User: A methionine side chain sits on a strand of my target, chalcone–flavanone isomerase from Saussurea medusa. What would help a nanobody bind the surface around it?

The target sequence: MAPPPSSTSIQVESIVFPPSVKPPGATTTLFLGGAGVRGMEIQGNFVKFTGIGVYLEDKAIPSLAVKWKGKTAAELTDSVQFYRDIVTGPFEKFSQVTMILPLTGKQYSEKVSEMCIGVWKAQGTYTDADTATIEKFLEVFKDENFLPGSSILFTTSPTGSLTISFSKDGNIPEAATVVLENRKLAQTVIESVIGEHGVSPEAKQSLASRLSDFMTQFDEKATANVESQIGL

The starting nanobody: EVQLLESGGGEVQPGGSLRLSCAASGFTLEFYFMSWYRQAPGKQREWVSVILESGYTLYAESVKGRFTISRDNAKNTLYLQMSSLRAEDTAVYYCAKLDETPTGKIQLYWGQGTLVTVKP

Structure prediction before any mutation:
């Protein structure tokens, strides 16, 4: 097994994303894949809403390298399928959403729920079970207030679990708030950040750049291991 | 049904102040970007100010420092406090709800407007 990638921290505005974390719902320490701002152009002003960090399990590197090793950061950034392979990949993922501007839990969760329902209806995949999950999702957030510097934490398992946790100060809490068993919700949450219409182009570009480097490091170690095994 | 009702317009002398109100119904105001626009006679409608659901505000350069957008979420009402008014501020002022669709398109819903006249 190749050693974990050497990841570094990223600063987004005043937010520092550490190089690795073990959030609630993760079975192992996850490395920082990329980070960036979420914002919007409003009347010629770019308004920043959140900083988002995206973390991955170590085995994401060998998994993605099968198809994507040797691609440049620019080629990966431009590939919808690259990000889709991250979203659907058989590894753990973690998104830390840290507030730059404040929001209430109702404001955040209602917007996310509307987005999820809209996507699933357009795909023709919306079911009664999804309605029940969305009701639980809304209930989790209903009394929360997210001041600047506080975080919403999403851990996605490859088996279709979404673990939700909250942090008032950016520190990773010991315990989850809830675990929701819905693969569509788990995937849609991370796809909203890094998918085709993802809300943080900076996070996507960061992810492409860093994973390109990490896949190169993995490929060099894999090549060395083969040469060692055949007695050269 | 989305409805926006502006009020508080009237005549005022240069340097004066007015407070415009926009009563919203059919939606919860604090969940949306809310804006003021204005239209002077013979001119295109122009953006004045916006307040985001977070409470963050932006202003057109021409009104910055003189106008203040605010809201009262309990009353579901948007405000525009105007001070140091000038002749060029004479316009019909419109309240607008900005709605972003899941695909990122902006839809605007308008009120009927309220007339502000700054004399001489």
């Amino acid at each position: 097994m190749a050693p974990p990638p050497s990841s570094t921290s990223i600063q987004v505005e005043s937010i520092v994303f550490p190089p690795s974390v073990k959030p609630p719902g993760a079975t192992t320490t996850l490395f920082l894949g990329g980070a960036g701002v979420r914002g919007m152009e409003i009347q010629g002003n770019f308004v920043k809403f959140t900083g988002i960090g995206v973390y991955l399990e170590d085995k994401a590197i060998p998994s993605l390298a099968v198809k994507w090793k040797g691609k440049t950061a620019a080629e990966l950034t431009d590939s919808v399928q690259f990000y889709r392979d991250i979203v659907t990949g058989p590894f753990e993922k973690f998104s830390q959403v840290t507030m730059i501007l404040p929001l209430t839990g109702k404001q955040y969760s209602e917007k996310v729920s509307e987005m999820c329902i809209g996507v699933w209806k357009a795909q023709g995949t919306y079911t009664d079970a999804d309605t029940a999950t969305i009701e639980k999702f809304l209930e989790v957030f209903k009394d929360e207030n997210f001041l600047p510097g506080s975080s919403i934490l999403f851990t996605t398992s490859p088996t279709g679990s979404l673990t939700i946790s909250f942090s008032k100060d950016g520190n990773i809490p010991e315990a989850a708030t809830v675990v929701l068993e819905n693969r569509k919700l788990a995937q849609t949450v991370i796809e909203s950040v890094i998918g085709e219409h993802g809300v943080s182009p900076e996070a996507k570009q960061s992810l492409a750049s860093r994973l390109s480097d990490f896949m190169t490091q993995f490929d060099e170690k894999a090549t060395a291991n083969v040469e060692s095994q055949i007695g050269l | 049904e989305v409805q926006l009702l502006e009020s508080g317009g009237g005549e005022v002398q240069p340097g004066g102040s007015l407070r415009l109100s926009c009563a919203a119904s059919g939606f919860t105001l604090e969940f949306y970007f809310m804006s003021w626009y204005r239209q002077a006679p013979g001119k295109q409608r122009e953006w004045v100010s916006v307040i985001l659901e977070s409470g963050y505000t932006l202003y057109a350069e021409s009104v910055k420092g003189r106008f203040t957008i605010s809201r009262d979420n309990a009353k579901n009402t948007l405000y525009l406090q105007m001070s140091s008014l000038r002749a060029e501020d004479t316009a019909v002022y419109y309240c607008a709800k900005l709605d972003e669709t899941p695909t990122g398109k902006i839809q605007l819903y308008w009120g009927q407007g309220t007339l502000v006249t700054v004399k001489p």

Reply: In the starting model, binder Phe33 rests against that methionine, target Met40, and nearby Ile42. Binder Phe31, also in CDR1, meets the target helix bearing Gln107, while CDR2 reaches the target's Leu101 loop. Numbering is sequential along each chain, not by an antibody scheme. All structures and all effects on binding here are computed, not measured.

User: Judge the Phe33Pro/Pro102Ser variant: does binding drop?

Reply: No, it is predicted to hold steady. Proline gives up the phenyl ring's contacts with target Met40 and Ile42, and the serine only grazes target His197. New hydrogen bonds elsewhere, to target Glu114 and Gln43, may compensate. The starting design stays.

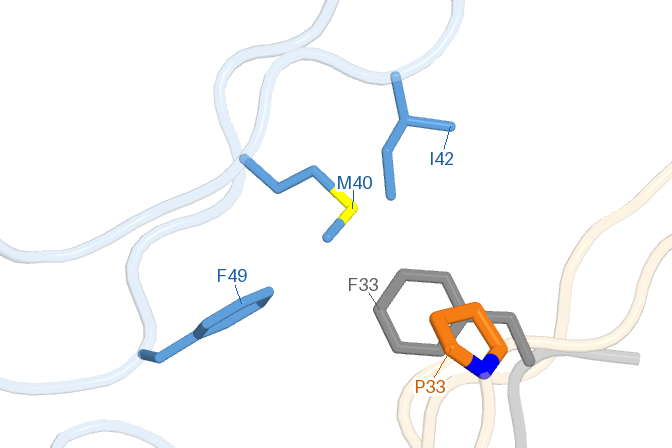
Phe33Pro beside target Met40, Ile42 and Phe49, with the old side chain gray, the new one orange and target residues blue. Dashes in these pictures mark polar contacts in a single prediction; only those that persist from model to model count as bonds in the text.

User: Characterise the effect of Phe31Ile/Ile106Pro.

Reply: Neutral: predicted binding is unaltered. The binder shifts, with Ile31 trading target Lys106 for Lys111 and Glu114, and the new CDR3 proline reaching target Met40. Some packing on target Ile42 is lost, perhaps cancelling any benefit. Neither substitution is kept.

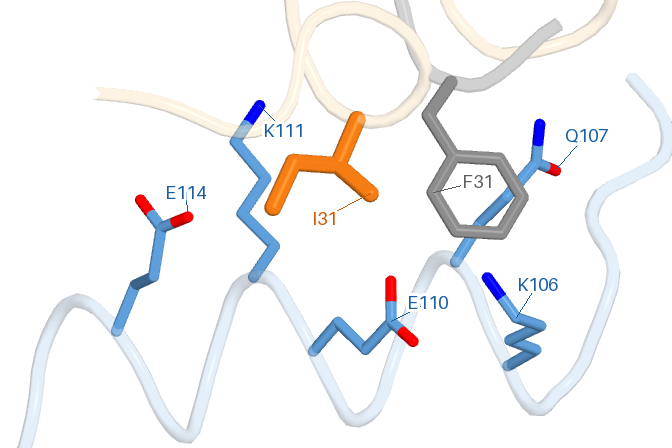
Phe31Ile with target Lys106, Gln107, Glu110, Lys111 and Glu114.

User: Would Gly104Tyr bind better or worse than the best design so far?

Reply: Neither; the prediction is about the same. Glycine had no stable partner, whereas tyrosine lies against target His197 and Val199. These added loop contacts bring no evident gain, so the starting design remains.

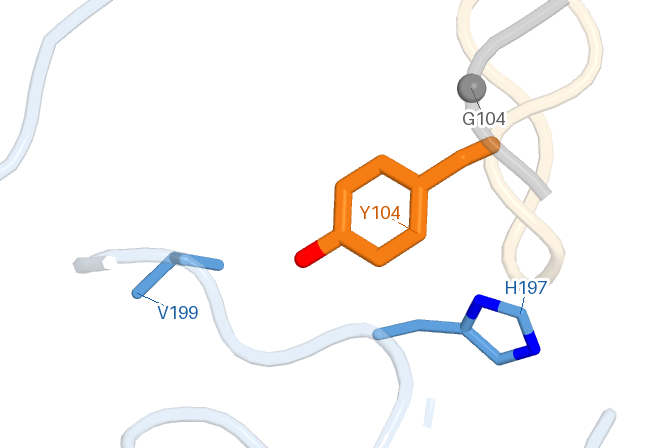
Gly104Tyr with target His197 and Val199.

User: Does binding drop with Glu30Asp?

Reply: No, predicted binding climbs slightly. Both acidic residues make the same backbone hydrogen bond to target Gln107, so the contacts don't explain the gain. Asp30 is carried forward.

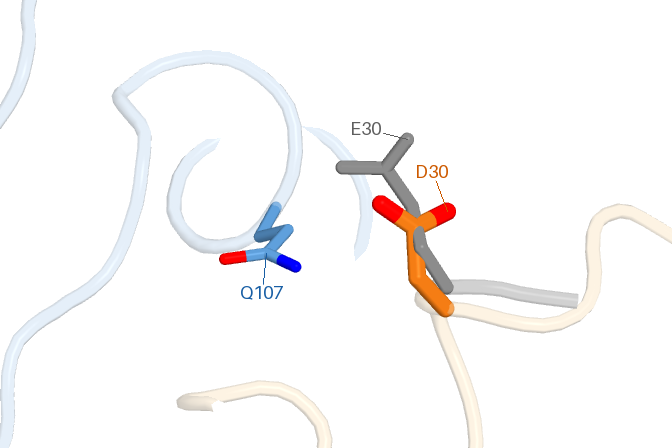
Glu30Asp with target Gln107.

User: What is the effect of Leu52Val/Glu53Pro/Tyr56Glu?

Reply: Very unfavourable: predicted binding suffers greatly. The original CDR2 residues touched target Ile42, Val47 and Leu101 and hydrogen-bonded to Gln107. The variant cannot be placed reliably, so its contacts are unknown. A smaller side chain and a new charge may suit that hydrophobic patch poorly. The set is discarded.

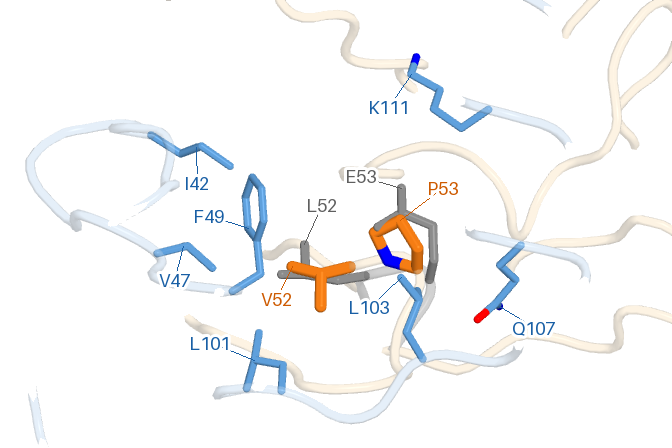
Leu52Val/Glu53Pro with target residues including Ile42, Val47, Leu101 and Gln107.

User: Would Phe31Ile/Phe33Pro bind better or worse?

Reply: Worse, by prediction. Ile31 adds a backbone hydrogen bond to target Lys111, but Pro33 keeps target Met40 without Ile42. CDR2 also loses contacts with target Leu101 and Asn45, and binder Asp30 nears the like charge of target Glu110. Those costs may dominate, and the pair is dropped.

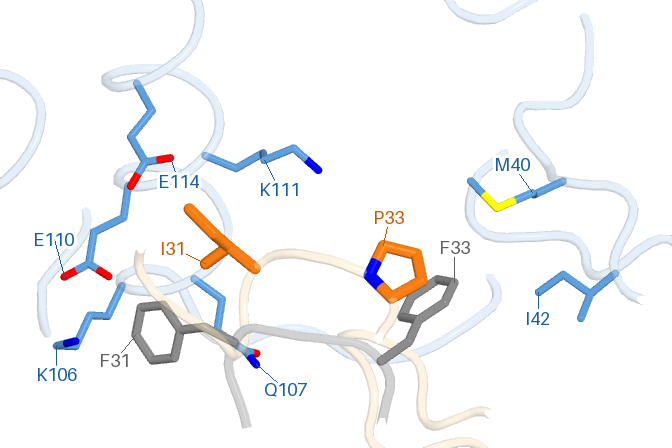
Phe31Ile/Phe33Pro with target residues including Met40, Ile42, Glu110 and Lys111.

User: Judge Phe31Ile/Gly104Tyr/Ile106Pro: does binding drop?

Reply: No, it is expected to climb slightly. The binder repositions, with Ile31 reaching target Lys111 and Glu114 and Pro106 meeting target Met40. Tyr104 now nestles among target Val37, Arg38, Gly39, Phe46 and Pro201, hydrogen-bonding to the backbones of Val37 and Glu202. Its own backbone pairs with target Glu41. These substitutions were neutral when split between earlier trials, so they may cooperate. All are kept.

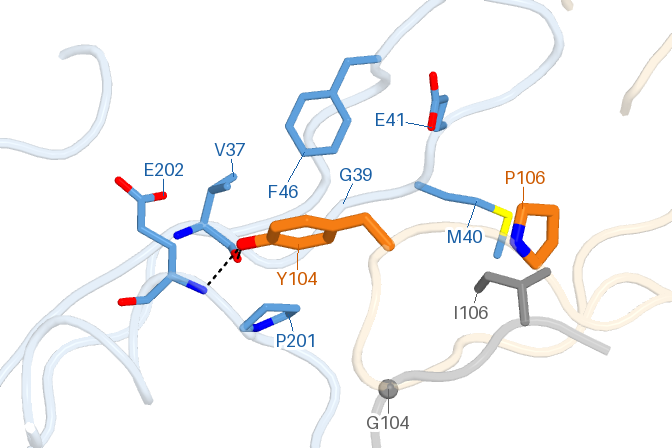
Gly104Tyr/Ile106Pro, with the old binder laid onto the new pose, near target Val37, Met40, Glu41, Phe46 and Glu202.

User: Characterise Phe33Pro/Tyr104Gly/Leu108Glu.

Reply: Mildly favourable: predicted binding improves slightly. Pro33 retains target Met40 but releases Phe49. Gly104 keeps only the backbone pairing with target Glu41, and binder position 108 has no lasting contact before or after. Since the tyrosine's contacts vanish, the gain is hard to explain from the interface. This becomes the best design so far.

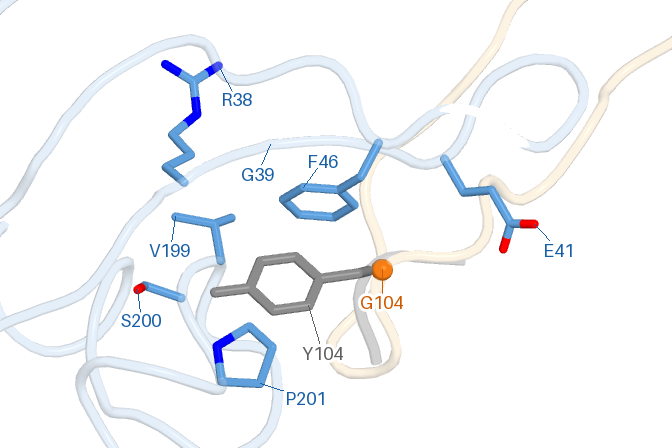
Tyr104Gly with target residues including Arg38, Glu41, Phe46 and Pro201.

User: Would Asp30Glu/Ile31Phe/Pro106Ile bind better or worse?

Reply: Far worse, the prediction says. The binder moves, and Phe31 returns toward target Lys106, leaving Lys111 and Glu114. Binder Ile106 merely brushes target Met40, which binder Pro33 loses altogether. Uncovering the methionine plausibly matters, though no single reversal can be blamed. None is kept.

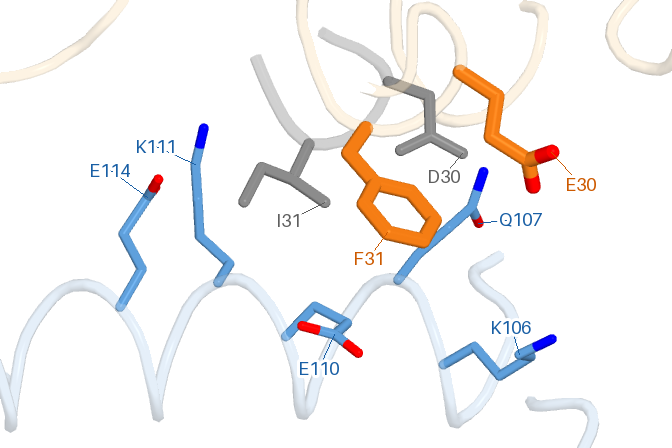
Asp30Glu/Ile31Phe with target Lys106, Gln107, Glu110, Lys111 and Glu114.

User: Does binding drop with Pro102Ser/Gly104Tyr?

Reply: No, predicted binding climbs. Serine touches target His197 as proline did. Tyrosine regains its packing around target Phe46 and Pro201 and its hydrogen bonds to the Val37 and Glu202 backbones. That makes it the likelier contributor, although this trial doesn't separate them. Both are carried forward.

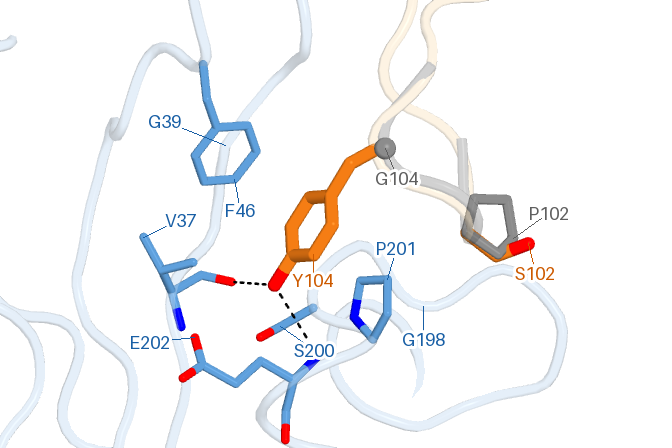
Pro102Ser/Gly104Tyr with target residues including Val37, Phe46, Pro201 and Glu202.

User: What is the effect of Pro33Phe?

Reply: Strongly unfavourable: computed binding falls sharply. Phenylalanine touches target Phe49 as well as Met40, but binder Asp30 and Ile31 lose contacts with the target helix at Gln107 and Lys111. The ring may lever CDR1 away. Proline stays, though its advantage seems specific to this setting, since earlier pairs containing it were neutral or worse.

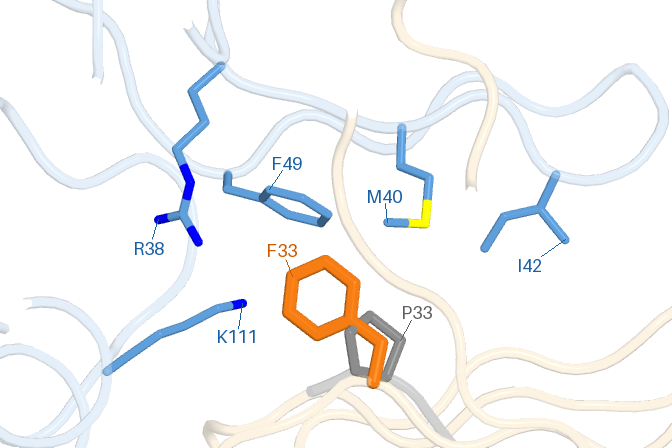
Pro33Phe with target Arg38, Met40, Ile42, Phe49 and Lys111.

User: Would Ser102Gly bind better or worse?

Reply: Neither; it is modelled as about the same. Packing against target His197 fades to a light touch, and binder Glu53 loses its salt bridge to target Lys111. These losses appear tolerable, but serine stays.

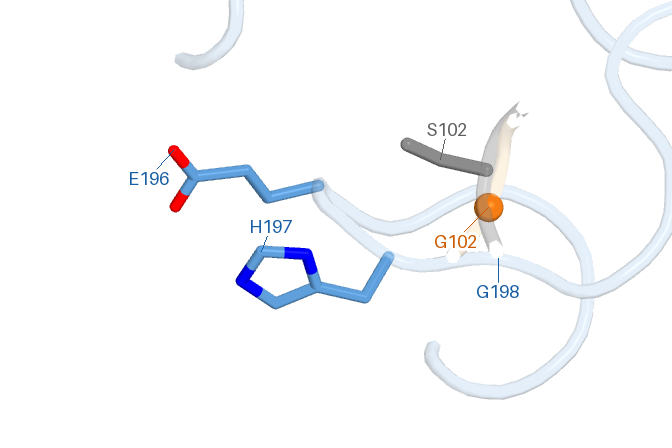
Ser102Gly with target Glu196, His197 and Gly198.

User: Judge Tyr32Lys: does binding drop?

Reply: No, it holds steady in the prediction. Tyrosine lay against target Lys111 and hydrogen-bonded to Glu114, while lysine finds no regular partner. Those contacts therefore seem dispensable. The design is unchanged.

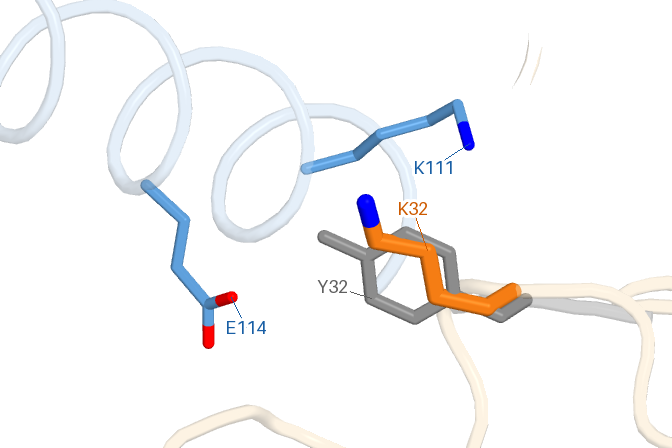
Tyr32Lys with target Lys111 and Glu114.

User: Characterise Glu53Pro/Tyr104Gly.

Reply: Unfavourable: predicted binding suffers. Proline keeps the backbone hydrogen bond to target Gln107 but cannot replace glutamate's salt bridges with target Arg38 and Lys111. Glycine retains only the pairing with target Glu41. Either loss could be responsible, and neither substitution is kept.

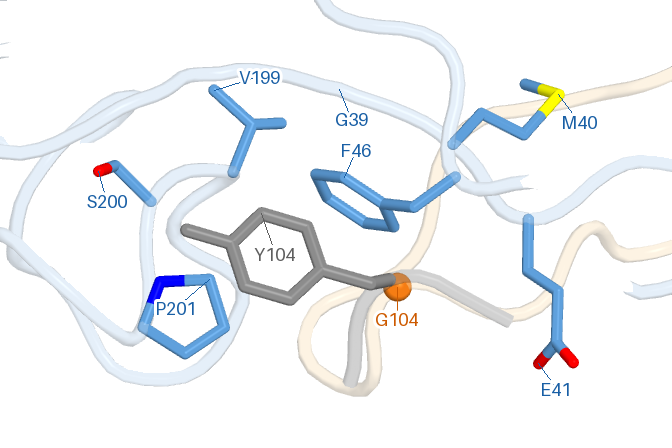
Tyr104Gly with target residues including Gly39, Glu41, Phe46 and Pro201.

User: Would Val50Met/Ser54Val/Leu98Tyr bind better or worse?

Reply: Worse than the best design so far, by prediction. Each keeps its target partners: Ile42 for the methionine, Pro102 for the valine, and Met40 and Ile42 for the tyrosine. Contacts with target Leu101 and Asn45 disappear elsewhere, so the added bulk may unseat CDR2. The set is dropped.

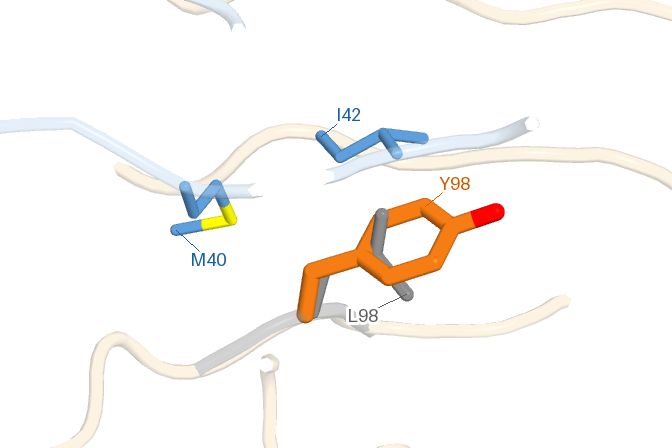
Leu98Tyr with target Met40 and Ile42.

User: Does binding drop with Ser54Met/Tyr104Phe?

Reply: Yes, it is predicted to drop. Phenylalanine preserves most of the ring's packing but, lacking a hydroxyl, loses the hydrogen bonds to target Val37 and Glu202. Methionine adds contact with target Leu101. The missing hydroxyl is a plausible cause, but so is bulk at binder position 54. Neither is adopted.

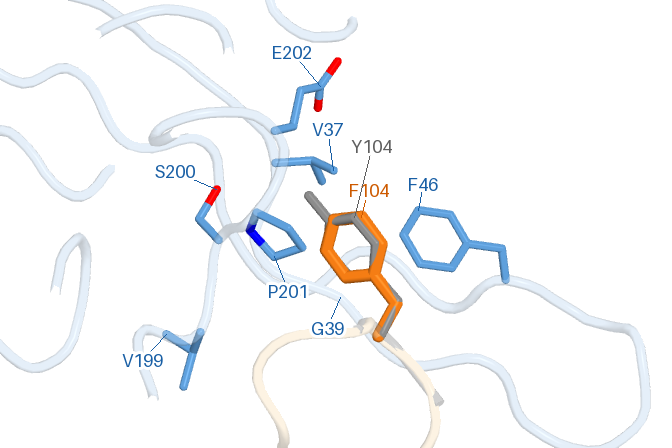
Tyr104Phe with target residues including Val37, Phe46, Pro201 and Glu202.

User: What is the effect of Tyr32His?

Reply: Neutral: modelled binding is unaltered. Histidine keeps the hydrogen bond to target Glu114 but sheds the packing on Lys111 and Glu114. As with lysine, the position seems tolerant. Tyrosine remains.

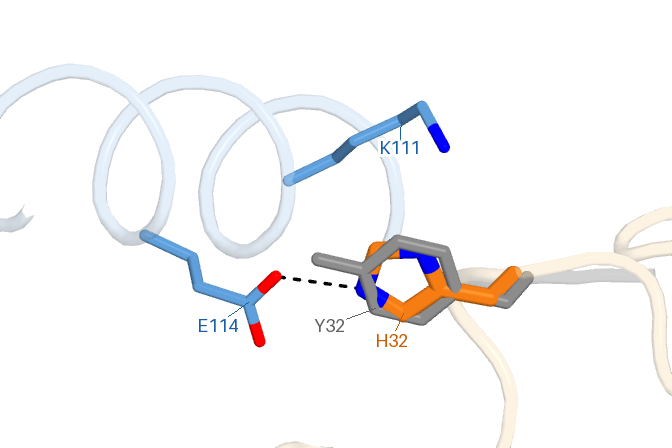
Tyr32His with target Lys111 and Glu114.

User: Would Ile31Phe/Glu53Pro/Tyr104Gly bind better or worse?

Reply: It is expected to bind worse. Phe31 still meets the target helix, but the salt bridges from binder position 53 and the tyrosine's side-chain contacts are gone. Glu53Pro/Tyr104Gly was already unfavourable, so phenylalanine need not be the cause. Nothing is carried forward.

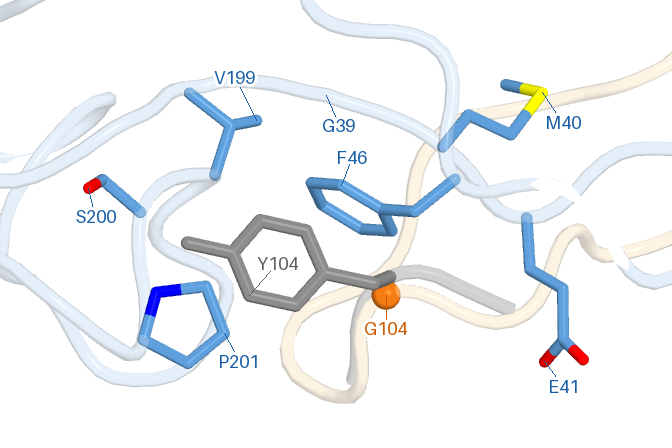
Tyr104Gly with target residues including Met40, Glu41, Phe46 and Val199.

User: Judge Ser54Ile/Tyr56Val/Thr101Tyr: does binding drop?

Reply: Yes, predicted binding drops steeply. Isoleucine spreads across target Leu101, Pro102 and Leu103, while valine loses the old tyrosine's hold on Leu101. Binder Tyr101 presses on target Lys111, Met115 and Val199, where threonine only skimmed Gly198 and Val199. The binder shifts and loses contacts at target Arg38, Ile42 and Asn45, perhaps displaced by the larger side chains. The set is discarded.

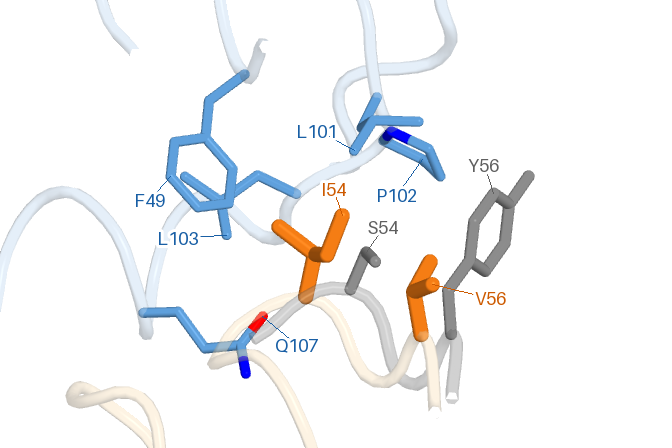
Ser54Ile/Tyr56Val with target Phe49, Leu101, Pro102, Leu103 and Gln107.

User: Which design is best overall?

Reply: The one carrying Glu30Asp/Phe31Ile/Phe33Pro/Pro102Ser/Gly104Tyr/Ile106Pro/Leu108Glu. It is predicted to bind far better than the start, with a confidently modelled interface.

Its sequence: EVQLLESGGGEVQPGGSLRLSCAASGFTLDIYPMSWYRQAPGKQREWVSVILESGYTLYAESVKGRFTISRDNAKNTLYLQMSSLRAEDTAVYYCAKLDETSTYKPQEYWGQGTLVTVKP

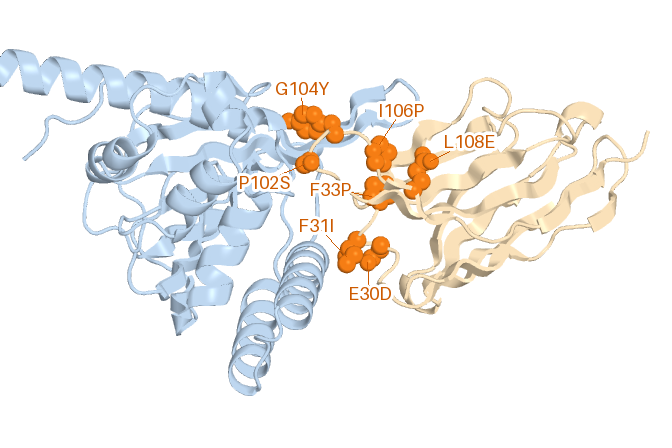
The whole final complex, with the target pale blue, the binder pale orange and side chains that differ from the start as orange spheres.

User: So what does this target want from a binder?

Reply: The predictions favour compact nonpolar side chains around target Met40, supplied by binder Pro33, Leu98 and Pro106, with Ile31 against the neighbouring target helix. Pro33 has the clearest individual support, but only in the final arrangement. At binder position 30, aspartate has a slight edge over glutamate.

They also favour tyrosine at binder position 104, its ring against target Phe46 and Pro201 and its hydroxyl reaching the Val37 and Glu202 backbones. Acidic binder Glu53 and Glu100 complement target Arg38 and Lys111. Support for Tyr104 and Glu53 comes from combined substitutions, and Glu100 was never varied. Binder positions 32 and 102 tolerate the alternatives tried.

In this arrangement, the predictions argue against phenylalanine at binder position 33, against removing Glu53 and Tyr104 together, and against combinations that add bulk at positions 50, 54, 98 or 101. They favour side chains that let all three binder loops sit on the target at once over larger ones that gain a local contact at their neighbours' expense.